Researcher: The target is a DUF4183 domain-containing protein from Bacillaceae, possibly just one domain: MERKKHDITKESRPRLMLPEIGRVEKWFKLSQKVNVTQFCTQSDGKKRVYNNKDAVIDHSTSMILDPCYVSYINLFVNGVLQPATLYEVKRGVLILKSADVPAKHVPLILQFIKIEP

The starting design is a 92-residue minibinder: GRPVRYRLRVEAEIERVEKGGLPALRISGTYEGVRVEFVVPAPVRPLTEAQLKRLARVMVEALMLPKRLENPELGARYKDSILQFDVRVRVN

The two are predicted to dock like this:
Amino acid sequence: MERKKHDITKESRPRLMLPEIGRVEKWFKLSQKVNVTQFCTQSDGKKRVYNNKDAVIDHSTSMILDPCYVSYINLFVNGVLQPATLYEVKRGVLILKSADVPAKHVPLILQFIKIEP
Amino acid sequence: GRPVRYRLRVEAEIERVEKGGLPALRISGTYEGVRVEFVVPAPVRPLTEAQLKRLARVMVEALMLPKRLENPELGARYKDSILQFDVRVRVN
């Protein structure tokens, strides 16, 4: 499995994406192509498993992509970036692993970043 | 040789808008005439200013790379270099 996101921090809120394996992880070679898409959905206050049918179409630019074909993944819950240990992604499936389920109507944004040679 | 490393300052803004009948945040960033814009569903529970800036920073950093590759002058300037974006966010 490719590295899904930057390093987990000790912060009690969702991990700030930018502290990773040092700042080196944010440095991109300019010649590489970068593609960014998002899958957006809303919590119903109960379920932990989301699939492509849960998409908020007007806000989504892709389905839930297979992690094997992207460089890394970010999940935002209510706009707050989540540590990688709190969720799992498979082709067409997002699984929340946090102790609490997001409140009803809370937006989930699953961002996919693909960096190609 | 070692690739040249650059730290690029990006000016970013957050604006509340509506998309698809839902409250949303429009997050935009600009660097040397290259502009990115991204719309996400708005938080339903309030975020601190620091949390909003963090959201915008993450979004702008990810989006700026594709747009810079599309600009021939910037593409040539930073070819084969390693870039890091230093995003400064203003909440409107």
């Amino acid at each position: 499995m490719e590295r899904k996101k930057h390093d987990i921090t000790k912060e009690s809120r969702p991990r700030l994406m930018l502290p990773e394996i040092g700042r080196v992880e944010k440095w991109f070679k300019l010649s590489q192509k970068v593609n960014v898409t998002q899958f957006c959905t809303q919590s119903d206050g109960k379920k932990r498993v989301y699939n492509n049918k849960d998409a908020v179409i007007d806000h989504s630019t892709s389905m839930i992509l297979d992690p094997c074909y992207v460089s890394y993944i970010n999940l935002f819950v209510n706009g707050v970036l989540q540590p990688a240990t709190l969720y799992e992604v498979k082709r067409g499936v997002l699984i929340l692993k946090s102790a609490d389920v997001p409140a009803k109507h809370v937006p989930l944004i699953l961002q996919f970043i693909k960096i190609e040679p | 040789g070692r690739p040249v490393r650059y730290r690029l300052r990006v000016e970013a803004e957050i604006e509340r808008v509506e998309k698809g009948g839902l409250p949303a945040l429009r997050i935009s960033g600009t660097y040397e005439g290259v502009r990115v814009e991204f719309v996400v569903p708005a938080p339903v529970r309030p975020l601190t200013e620091a949390q909003l800036k963090r959201l915008a920073r993450v979004m702008v950093e990810a989006l700026m790379l594709p747009k810079r590759l599309e600009n021939p002058e910037l593409g040539a300037r930073y070819k084969d270099s390693i870039l890091q974006f230093d995003v400064r966010v203003r909440v409107n």

How does it sit?

Modeller: The structures and binding effects are all computed, and only experiments could confirm them. The binder's third strand and the following loop run across target Q38, P107, I109 and N78. Its first helix covers target F76, V36, V34 and L30, its fourth strand pairs with the backbone of target F28, and its K19 reaches target D58 and H59. This design is our initial reference.

Researcher: What does R54A+R57M do?

Modeller: Predicted binding is much weaker. Neither first-helix arginine touches the target steadily, so the contacts do not explain why the mutant cannot be placed reliably.

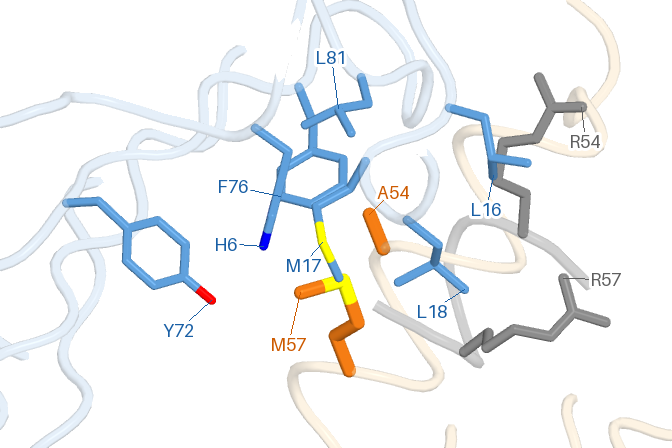
R54A+R57M on the reference pose near target L16, F76 and L81, with old side chains gray, new ones orange and target residues blue. These views use one predicted model apiece and draw its polar contacts as dashes; the text follows the consensus of the predictions, so the two can differ.

Researcher: And G20Y+P41N+L55I?

Modeller: It ranks far lower, with no dependable pose. Binder P41 nestles among target C40, H59, P107 and I109, a mostly nonpolar patch that may suit asparagine poorly. The edits beside target D58 and F76 could also contribute.

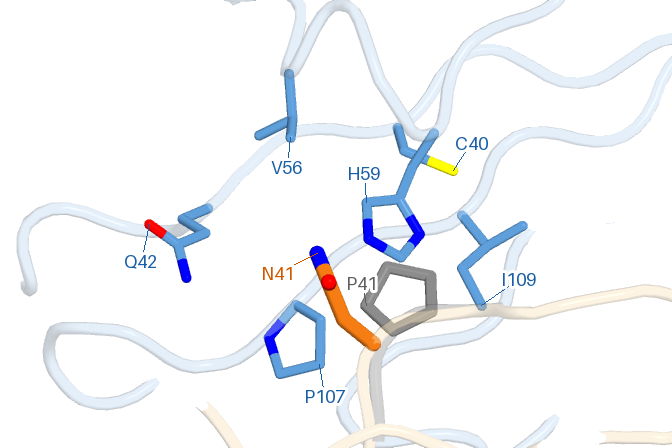
P41N on the reference pose, among target C40, H59, P107 and I109.

Researcher: What about V44P+P66E+Y78F?

Modeller: A large predicted loss, with placement uncertain. Proline could distort the loop where binder V44 hydrogen-bonds to target N78, while glutamate brings charge beside nonpolar target V34. Binder Y78 only grazes target L30.

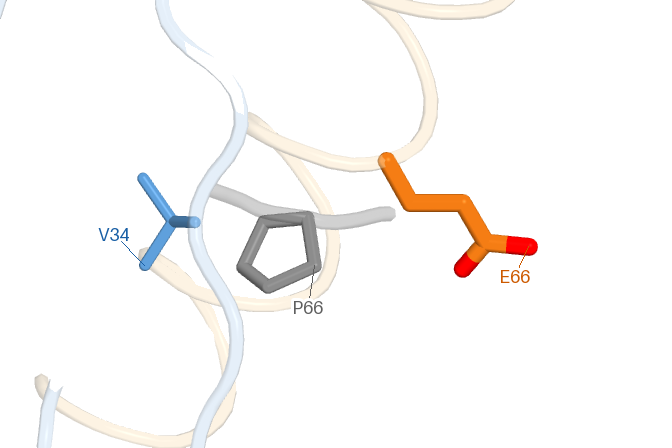
P66E on the reference pose, beside target V34.

Researcher: How does K19H+V40A+P43Q fare?

Modeller: It is predicted to bind far worse and has no convincing pose. Several contacts are at risk together: binder K19's hydrogen bonds to target D58 and H59, V40's contact with target I109, and P43's with target N78.

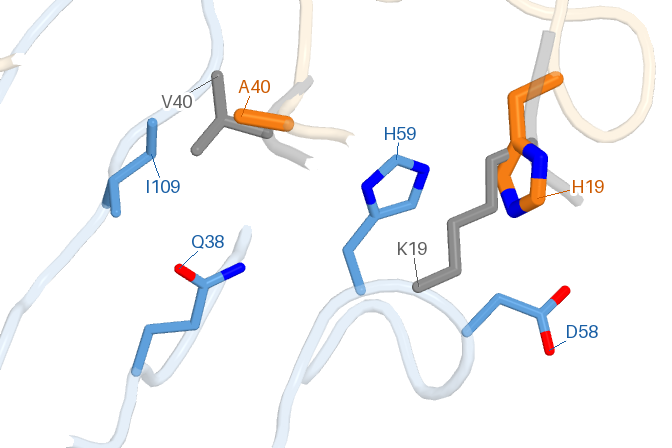
K19H+V40A on the reference pose, near target D58, H59 and I109.

Researcher: And P66Q+I82L?

Modeller: This mutant is predicted to bind more tightly and becomes the reference. Where proline meets only target V34, glutamine spans V34 to V36, its amide hydrogen-bonding to the V36 backbone. On the fourth strand, leucine keeps target W27 and adds K29. Either edit could be responsible.

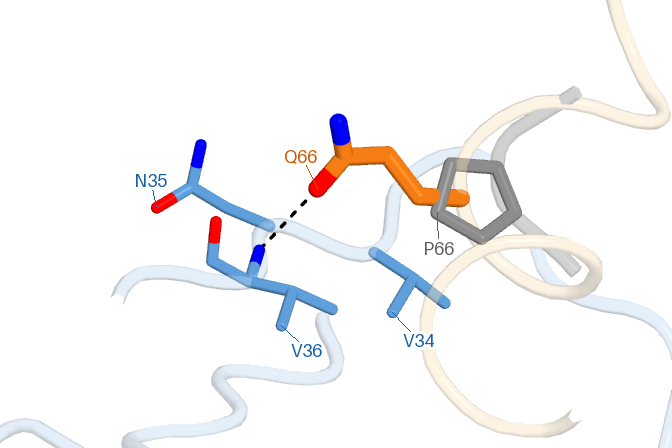
P66Q beside target V34, N35 and V36.

Researcher: What happens with A42Y+L47Y?

Modeller: Predicted binding is far weaker. Binder Y42, like alanine, only brushes target P107, while Y47 touches target N78 as well as G79. Binder R45 loses its backbone hydrogen bond to target N78, suggesting that the bulky rings disturb this loop.

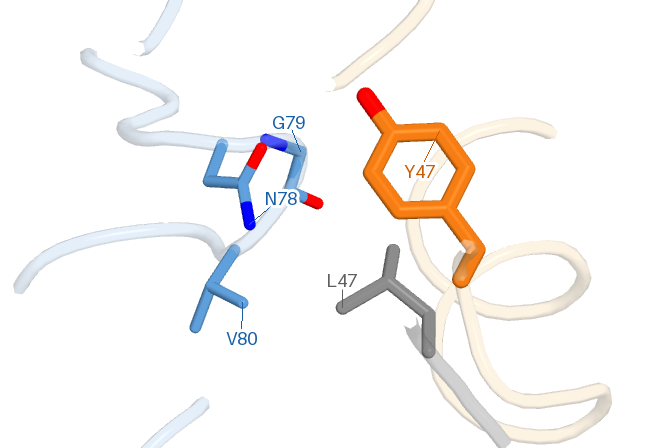
L47Y beside target N78, G79 and V80.

Researcher: And V39A+V40S?

Modeller: It ranks much lower and cannot be positioned confidently. Binder V39 bonds through its backbone to target Q38, and V40 rests on target I109. Valines favor strands, so replacing both may loosen the third strand and its nonpolar contact.

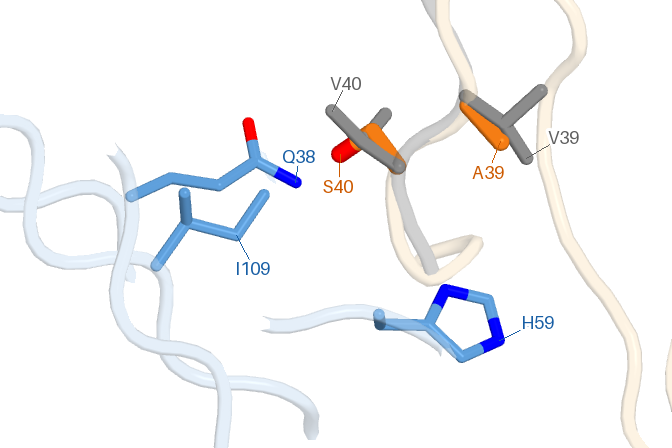
V39A+V40S on the reference pose, near target Q38, H59 and I109.

Researcher: What of R57E+Q66R+R68G?

Modeller: The predicted loss is large, and the pose unresolved. Glutamate could relieve binder R57's repulsion from target R23. However, the glutamine bonded to target V36 goes, and helix-loosening glycine replaces a side chain lying against target L30.

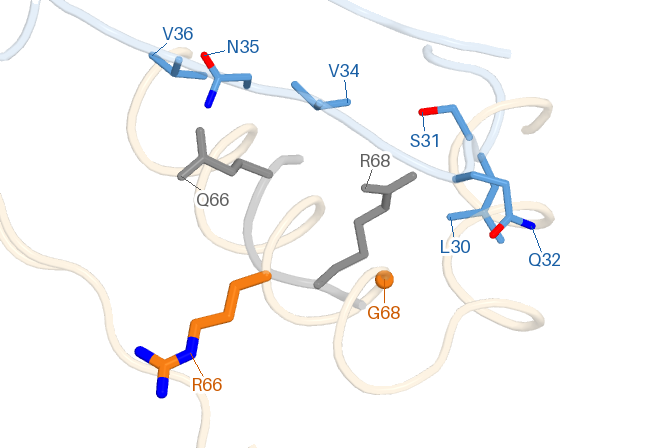
Q66R+R68G on the reference pose, near target L30, V34 and V36.

Researcher: And K19A+V44R+L69G?

Modeller: It is predicted to bind much more weakly, with no trustworthy placement. Side chains reaching target D58, H59 and L30 are cut away, and arginine may fit poorly where valine meets target H105, V106 and P107.

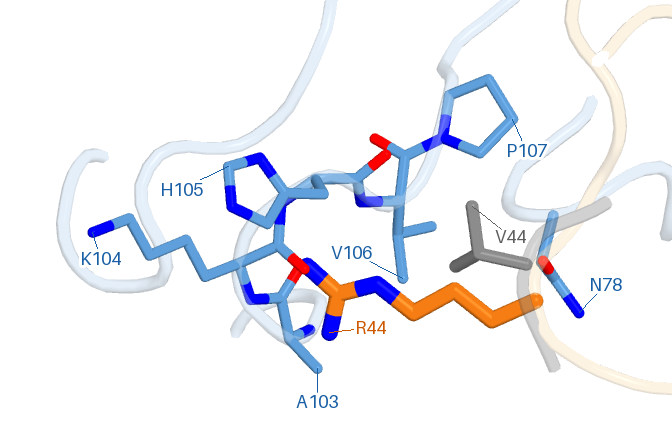
V44R on the reference pose, near target N78, H105, V106 and P107.

Researcher: How about R68L+L69S+G75Y?

Modeller: A predicted gain, making this the reference. Binder positions 68 and 69 largely release target L30, and the small serine hydrogen-bonds to the target's V34 backbone. Tyrosine on the second helix covers target L30 to Q32 and bonds to the S31 backbone. Together these apparently outweigh lost fourth-strand hydrogen bonds to target L30 and K26.

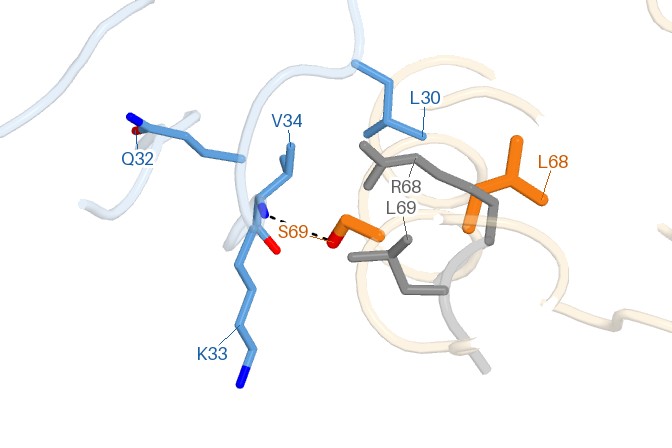
R68L+L69S near target L30, K33 and V34, with the old binder laid onto the new pose.

Researcher: And L22K+M59Y+S69F?

Modeller: This one is predicted to bind worse. Lysine loses leucine's contact with target H59, and phenylalanine lacks serine's bond to target V34. Tyrosine keeps target F76 and bonds to Q38 but leaves I109, evidently not making up the difference.

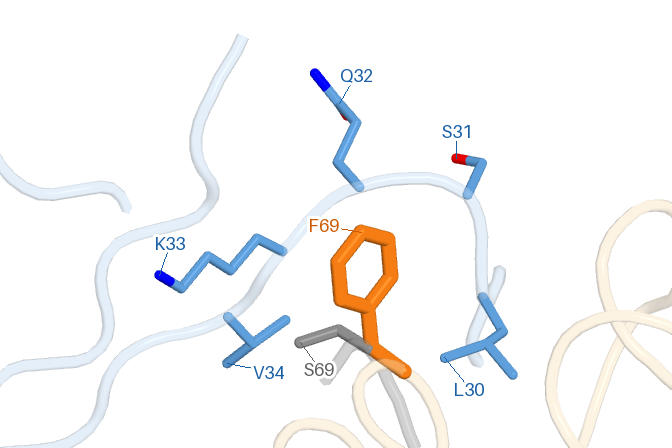
S69F beside target L30, Q32, K33 and V34.

Researcher: What does P23V+V58A do?

Modeller: Predicted binding is weaker. Alanine still touches target F76, though it offers less nonpolar surface. The binder's second strand slips off target H59 and its P41 leaves target I109, so either edit may matter.

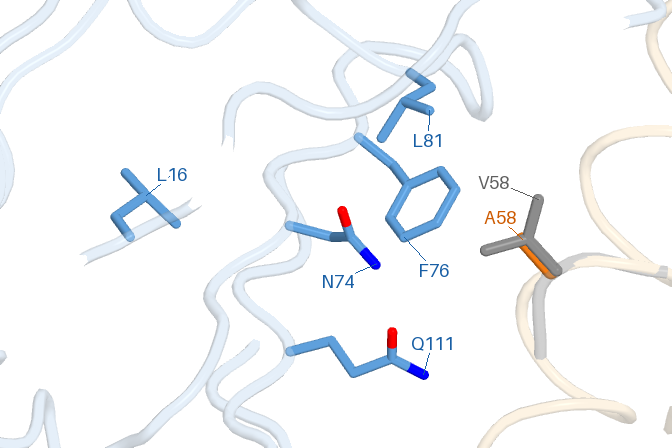
V58A near target L16, F76 and L81.

Researcher: And R7A+E61D?

Modeller: It ranks about level, so the reference stays. Aspartate keeps glutamate's contact with target F28. Alanine gives up a salt bridge to target E25 and contact with W27, which therefore look dispensable at this position.

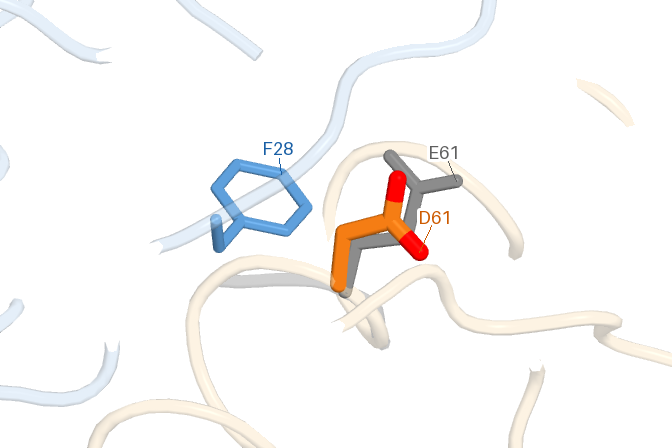
E61D beside target F28.

Researcher: What about F38V+E70H+Y75M?

Modeller: Predicted binding is stronger, and this becomes the reference. Where glutamate merely skims target K33, histidine lies against it and hydrogen-bonds to N35 and the V34 backbone. Methionine covers target L30 to Q32 without tyrosine's hydrogen bond, and position 38 makes little contact either way. Histidine is a plausible contributor, but no mutant isolates it.

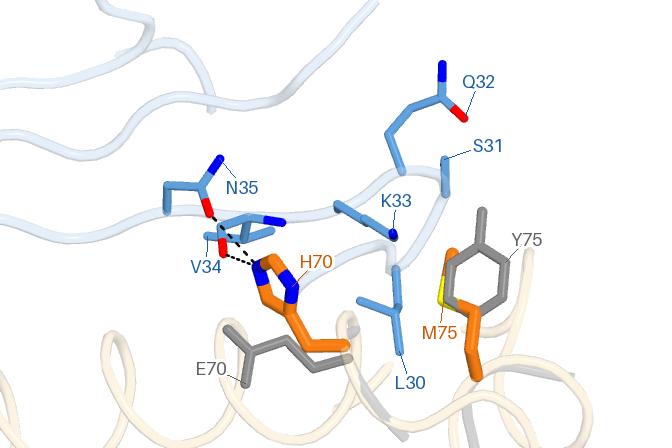
E70H+Y75M along target L30 to N35.

Researcher: And K19R+L55M+E61K?

Modeller: Predicted binding is essentially unchanged, and the edits are not kept. Arginine retains target H59 but loses the bond to D58. Methionine covers target F76 and G79 as leucine does, while lysine trades target F28 for a salt bridge with E25.

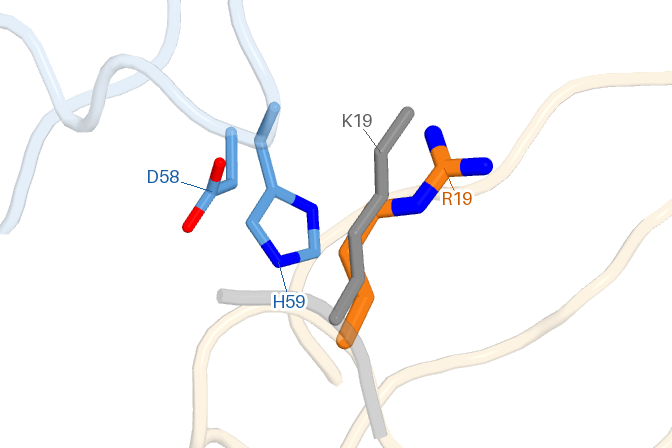
K19R beside target D58 and H59.

Researcher: How does V44D+L82K+F85H compare?

Modeller: It ranks lower, and the pose shifts. Aspartate keeps the backbone bond to target N78 but loses P107. Binder positions 82 and 85 let go of target W27, K29 and F28, suggesting that this aromatic stretch prefers nonpolar partners.

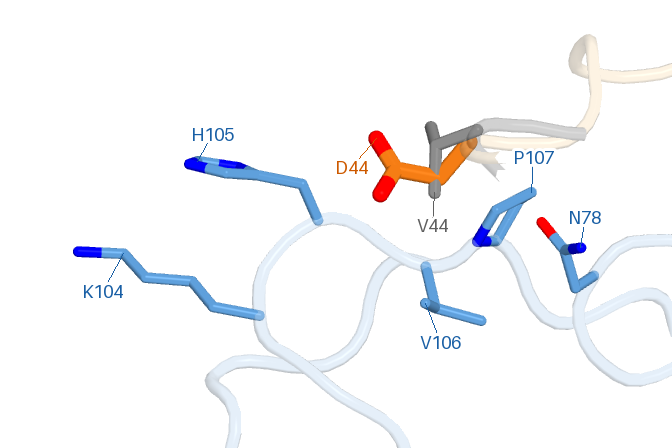
V44D near target N78, H105, V106 and P107.

Researcher: And Y31F+L55Q+A62P?

Modeller: It ranks about the same, leaving the reference in place. Binder position 31 has no steady contact before or after. Glutamine preserves leucine's contacts with target F76 and G79, and proline keeps target I113 while losing V36.

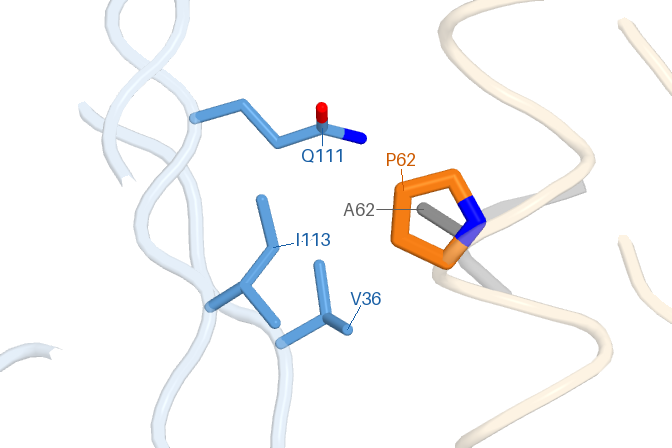
A62P near target V36, Q111 and I113.

Researcher: Which design ranks highest overall?

Modeller: The one carrying F38V+P66Q+R68L+L69S+E70H+G75M+I82L. It has a confidently modelled interface and is predicted to bind far better than the start: GRPVRYRLRVEAEIERVEKGGLPALRISGTYEGVRVEVVVPAPVRPLTEAQLKRLARVMVEALMLQKLSHNPELMARYKDSLLQFDVRVRVN

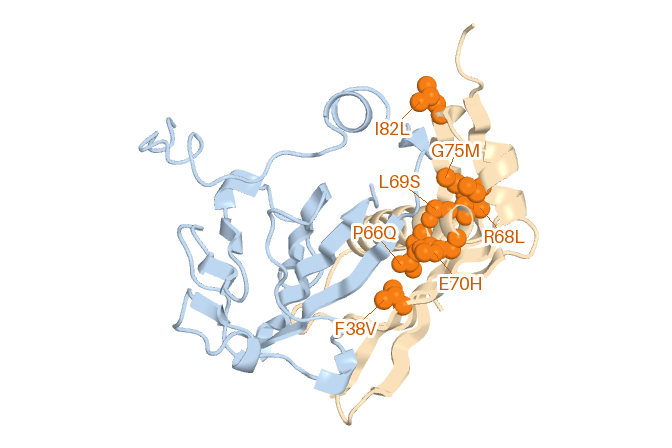
The final complex, with the target pale blue, the binder pale orange and side chains that differ from the start as orange spheres.

Researcher: What does this target want from a binder?

Modeller: The predictions favor a nonpolar center flanked by hydrogen bonds, though grouped edits leave individual preferences inferred. Keep compact binder V40, P41 and V44 against target I109 and P107, along with the backbone bonds to target Q38 and N78. Keep nonpolar binder V58 and M59 over target F76, L82 and F85 against target W27 and F28, and lysine or arginine at binder position 19 beside target H59.

Along target V34 to V36, they favor hydrogen-bonding side chains such as binder Q66, S69 and H70, with methionine or tyrosine at position 75 covering target L30 to Q32. Binder positions 7, 55 and 61 tolerate some change. The predictions disfavor shrinking binder V39 and V40 together, putting bulky rings at both 42 and 47, and combinations that place charge at 44 or 66 or glycine in the first helix. Replacing both binder R54 and R57 is also best avoided, despite their lack of steady contact.